# Changing a minibinder against uroporphyrinogen-III C-methyltransferase

The target is uroporphyrinogen-III C-methyltransferase from Rhodobacterales.

Target sequence: MALFPTLSLFSAGDGPVRRKAMDLLRRIVEGKATPVQGGMGTIALVGTGPGAADLLTVRAVDRIRTAEVIFYDRLVDPEVLEYADARAEKVYVGKEVGAHAWPQERINAAIVAEALRGRRVVRLKSGDPGVFGRAGEELTAAAEHAIPVEMVPGVTAACAAASAMGQSLTERGVSDTLILTTAMGRAGDPLPDCARMSAPGTTTAFYMGVRQAGRIAQALQGRGLPQDAPITVAVEVSKPGQRVFRTDLGDMPDLIAREGITGCAILMVTWPEARVALTETPVAAMV

Starting binder: GEEERRQVRQIIRRLLAELRRLNRRLKRARAEGKPEEAERIFQRRRFIATVRLALFEYEDELAQ

All structures and binding effects described here are computed, and none is measured.

## 1. L16V+L19H

Problem: Would L16V+L19H leave the starting design's predicted binding unaffected?

Solution: No, predicted binding drops sharply. In the binder's first helix, Leu19 rests against the target's His145, which Leu16 only grazes. The candidate cannot be placed reliably, so contacts offer no explanation. The starting design remains the incumbent, the best so far.

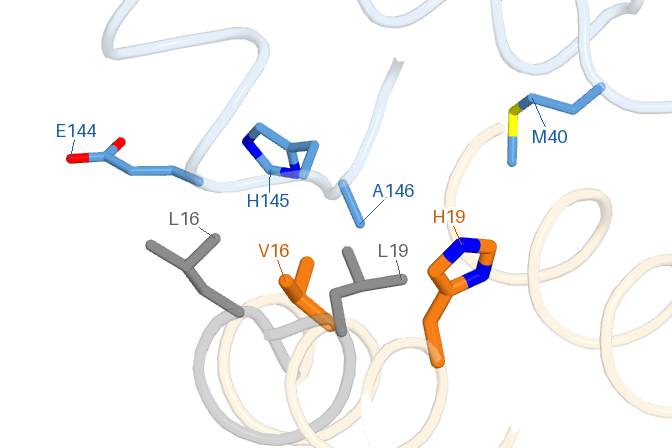
L16V+L19H near the target's Met40, Glu144, His145 and Ala146, with old side chains gray, new ones orange and target residues blue. Here and below, any dashes link polar atoms that lie close in one sampled model; the description keeps to bonds found in a majority of the models.

## 2. R45Y+D60M

Problem: Does R45Y+D60M outperform the incumbent in predicted binding?

Solution: No, it underperforms. In the binder's second helix, Tyr45 replaces arginine's hydrogen bond to the target's His145 backbone with bonds to His145 and the Glu144 backbone. Met60 touches the target's Arg106 but cannot keep aspartate's salt bridge. That lost charge pair may be the cost, though neither change is tried alone.

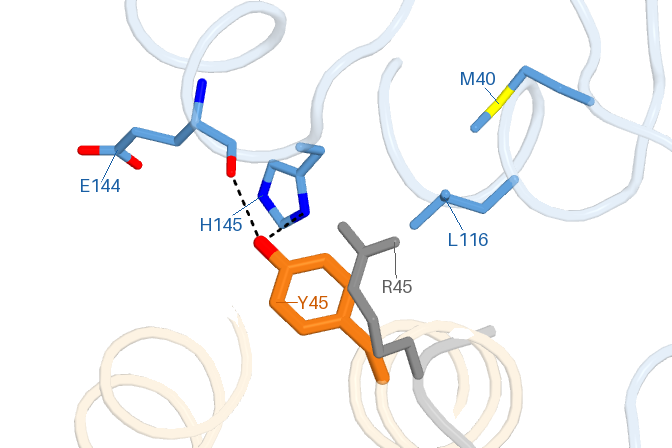
R45Y beside the target's Met40, Leu116, Glu144 and His145.

## 3. E18D+E61V

Problem: Is E18D+E61V tolerated without loss of predicted affinity?

Solution: Yes, it is about unchanged, and the incumbent stays. The binder's Glu18 only brushes the target's Met1 and Leu3, and the shorter aspartate holds no lasting contact. As the pose shifts, Val61, late in the second helix, meets the target's Ala21, whereas glutamate met Val17. Neither glutamate seems essential here.

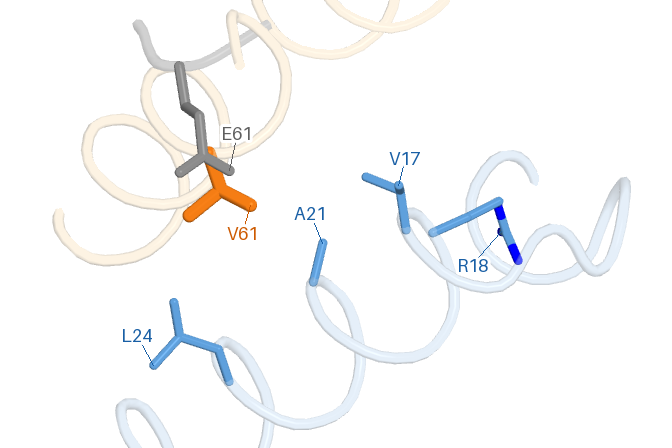
E61V with the target's Val17, Arg18, Ala21 and Leu24.

## 4. A54F

Problem: Is it true that A54F would leave modelled binding unaffected?

Solution: Yes, essentially, so it is not kept. Ala54, in the binder's second helix, lies against the target's Ala21. The much larger phenylalanine meets the target's Ile28 in a shifted pose. The first helix gains contact with the target's Leu9 but loses some with Phe10 and Leu25, so the trade may balance out.

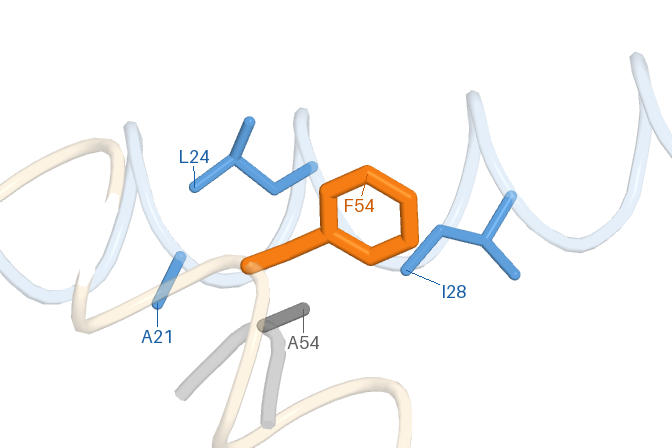
A54F with the target's Ala21, Leu24 and Ile28.

## 5. A49V

Problem: Is it correct that A49V beats the incumbent in computed binding?

Solution: Incorrect; it falls behind. Both alanine and valine at this second-helix position touch the target's Ala113. With valine, however, the binder's Arg46 loses its hydrogen bonds to the target's Gly38 and Gly39 backbone. The branched side chain probably crowds a close fit and disturbs that neighboring anchor.

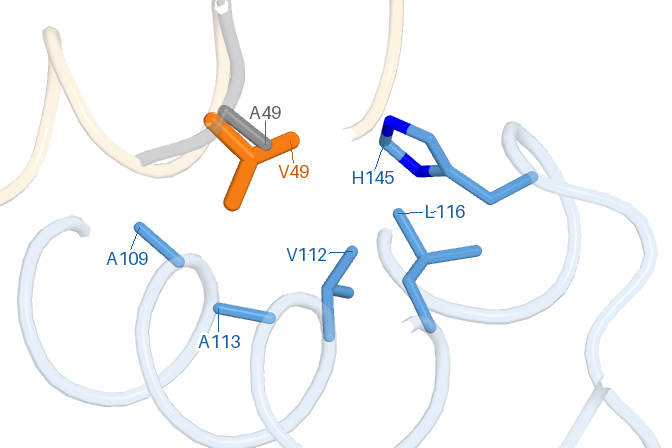
A49V facing the target's Ala109, Val112, Ala113, Leu116 and His145.

## 6. L19Q+F42L

Problem: Can the binder take L19Q+F42L without losing predicted affinity?

Solution: No, predicted affinity falls. The polar Gln19 hardly reaches the target's His145, where leucine packed. Phe42, in the second helix, covers the target's Gly39 and Met40, but the smaller leucine finds no stable partner. The pose shifts, and either loss of packing could be responsible.

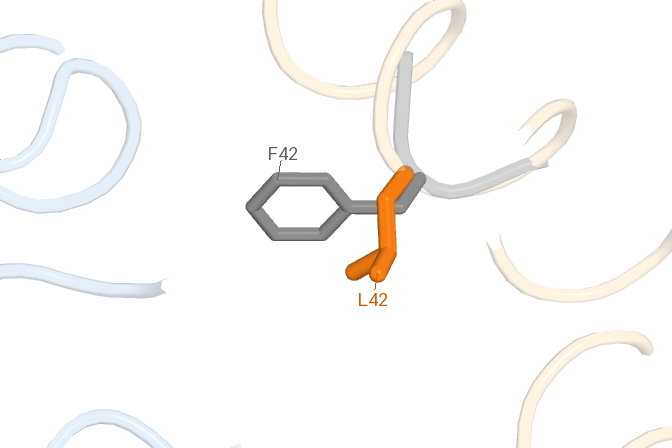
F42L, with the old binder laid onto the new pose and no target residue close enough to draw.

## 7. L55I

Problem: Would L55I leave computed binding as it is?

Solution: No, it drops steeply. The binder's Leu55 skims the target's Ala21 and Met22. Isoleucine packs against the target's Leu25, but the pose moves and the first helix loses contacts with the target's Leu3, Phe4 and Phe10. Branching closer to the backbone may disturb how the binder's helices sit together.

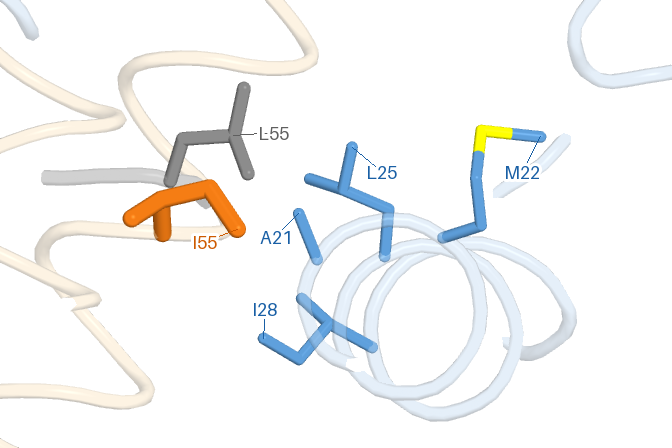
L55I near the target's Ala21, Met22, Leu25 and Ile28.

## 8. L19Y+V51M

Problem: Is L19Y+V51M predicted to bind better than the incumbent?

Solution: No, it does far worse. The binder's Val51 nestles among the target's hydrophobic Leu24, Leu25 and Ile28, while Leu19 meets His145. Both replacements are larger and might crowd these sites, but the candidate has no dependable pose to confirm this.

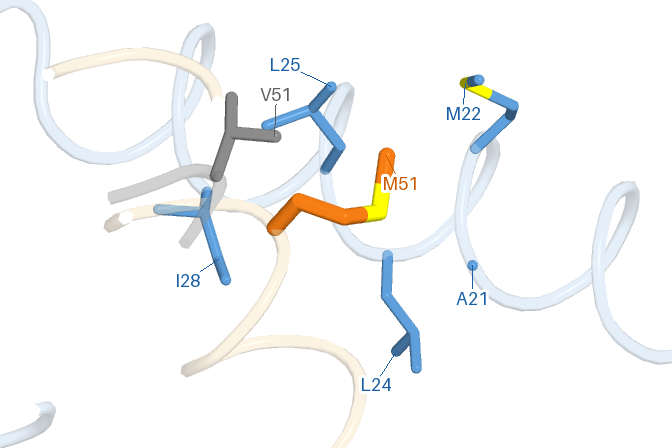
V51M with the target's Ala21, Met22, Leu24, Leu25 and Ile28.

## 9. L15V+L53F

Problem: Is L15V+L53F tolerated with its modelled affinity intact?

Solution: No, the modelled loss is large. The binder's Leu15 contacts the target's Phe4, and Leu53 contacts Ala110. Valine may be too short for the first site or phenylalanine too bulky for the second. No trustworthy arrangement emerges, so the cause stays open.

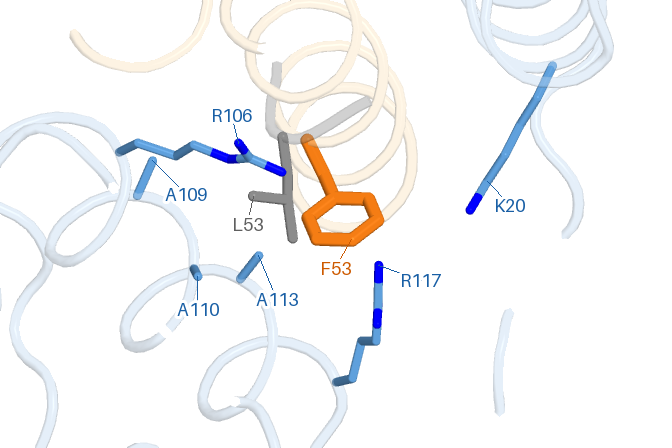
L53F laid onto the earlier design's pose, with the target's Lys20, Arg106, Ala109, Ala110, Ala113 and Arg117.

## 10. E4A+E18V

Problem: Is it true that E4A+E18V makes no difference to predicted binding?

Solution: Yes, essentially none, and the incumbent holds. Early in the first helix, Glu4 touches the target's Phe10, hydrogen-bonds to Ser11 and forms a salt bridge with Arg18. Alanine gives these up and just grazes the target's Val17, while Val18 loses glutamate's faint contacts. The pose shifts, and new contacts, including the binder's Arg14 bonding to the target's Leu9 backbone, may compensate.

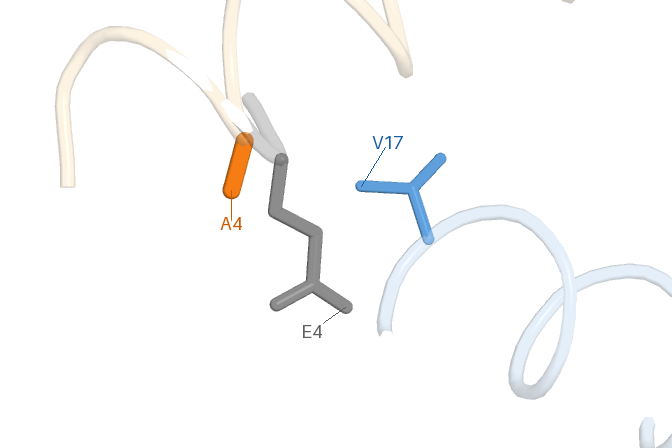
E4A near the target's Val17, with the old binder laid onto the new pose.

## 11. I48L+Y58D

Problem: Does I48L+Y58D surpass the incumbent in computed binding?

Solution: No, it trails badly and has no reliable pose. In the second helix, Ile48 touches the target's Ile28, and Tyr58 spreads across the target's Val17, Arg18 and Met22. Trading that broad ring for a small charged group is the likelier cause, but the changes are not separated.

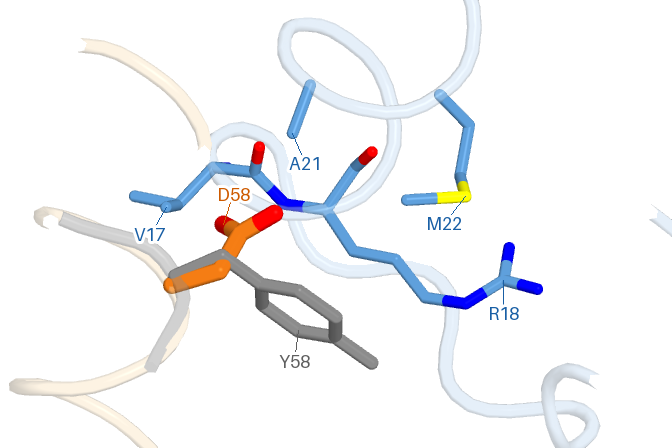
Y58D laid onto the earlier design's pose, with the target's Val17, Arg18, Ala21 and Met22.

## 12. I48V

Problem: Is I48V tolerated without loss of predicted affinity?

Solution: Yes, predicted affinity even improves, and this candidate becomes the incumbent. The shorter valine gives up isoleucine's contact with the target's Ile28 and makes no regular replacement. The binder's Arg45 gains packing against the target's Leu116. Less bulk may let the helix settle better, though the contacts do not clearly explain the gain.

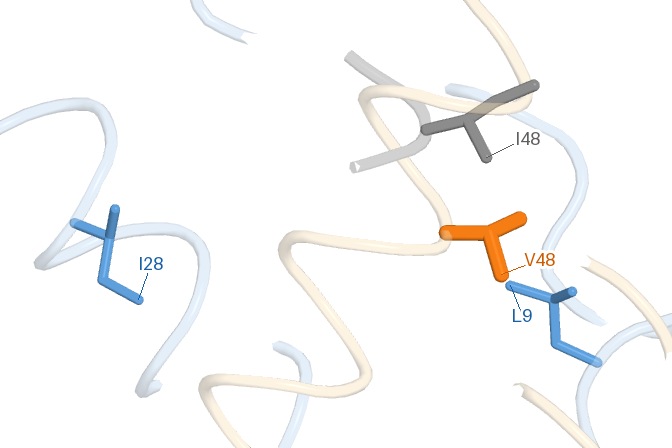
I48V with the target's Leu9 and Ile28.

## 13. N23Q+R45M

Problem: Would adding N23Q+R45M leave expected binding unaffected?

Solution: No, expected binding rises, and both changes join I48V in the incumbent. In the first helix, Gln23 keeps asparagine's packing against the target's His145 but loses its hydrogen bond to the Glu144 backbone. Met45 drops arginine's bond to the target's His145 backbone and only lightly touches Leu116 and His145. These losses do not explain the improvement, and neither change can be credited alone.

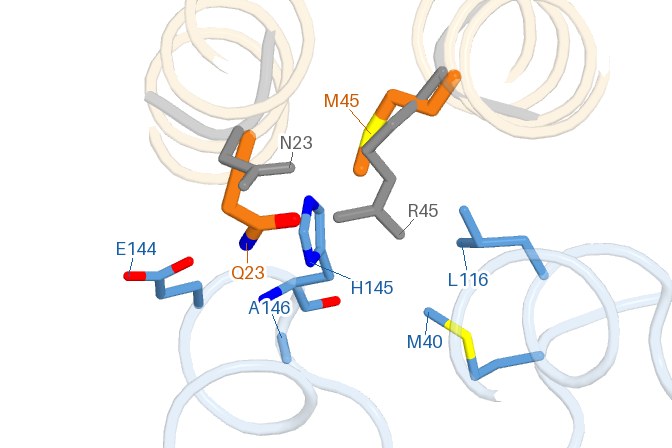
N23Q+R45M near the target's Met40, Leu116, Glu144, His145 and Ala146.

## 14. F56I

Problem: Is it correct that F56I outperforms the incumbent in predicted binding?

Solution: Incorrect; it underperforms and is dropped. The binder's Phe56 lies across the target's Glu105, Arg106 and Ala109. Isoleucine no longer reaches Ala109, and the pose shifts. A broad, flat ring probably covers this stretch of helix better.

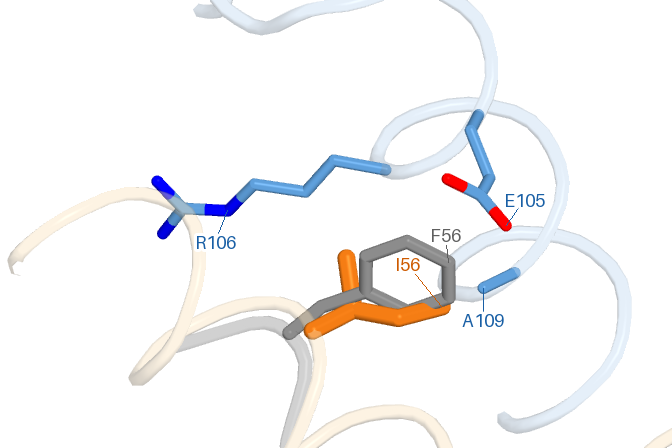
F56I beside the target's Glu105, Arg106 and Ala109, with the old binder laid onto the new pose.

## What the target wants

The best design carries N23Q+R45M+I48V. It is predicted to bind far better than the start, with a confidently modelled interface.

Final binder: GEEERRQVRQIIRRLLAELRRLQRRLKRARAEGKPEEAERIFQRMRFVATVRLALFEYEDELAQ

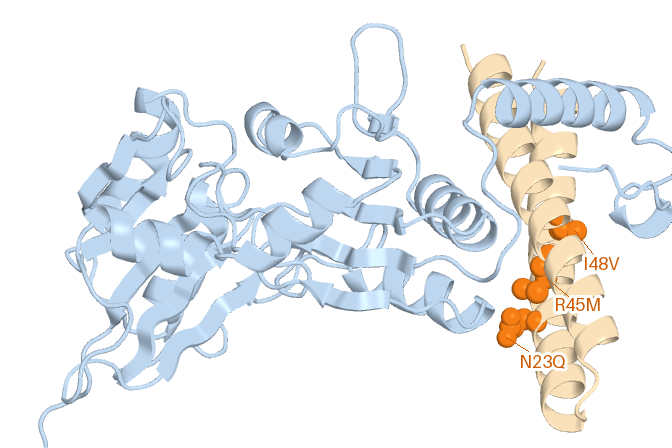
The final complex, with the target pale blue, the binder pale orange and side chains that differ from the start as orange spheres.

The predictions favor a largely hydrophobic binder face. Ile11, Leu15, Phe47 and Val51 cover the target's N-terminal loop and adjoining helix, including Phe4, Leu9, Phe10 and Leu25. Aromatic rings suit binder positions 42, 56 and 58, facing the target's Met40, Arg106 and Val17 respectively, although only position 56 is tested alone.

Polar anchors complete the modelled interface. The binder's Arg46 bonds to the target's Gly38, Gly39 and Leu116 backbone, while its Arg14, Arg20, Asp60 and Glu61 pair with the target's Asp14, Glu144, Arg106 and Lys20.

Shape appears to matter more than added contact. The predictions favor a small alanine at binder position 49, valine at 48, leucine at 55, and Gln23 together with Met45. They argue against A49V, L55I and F56I and, less directly, against replacing the binder's Leu19 or enlarging Val51 or Leu53, changes that fare poorly but are seen only in pairs.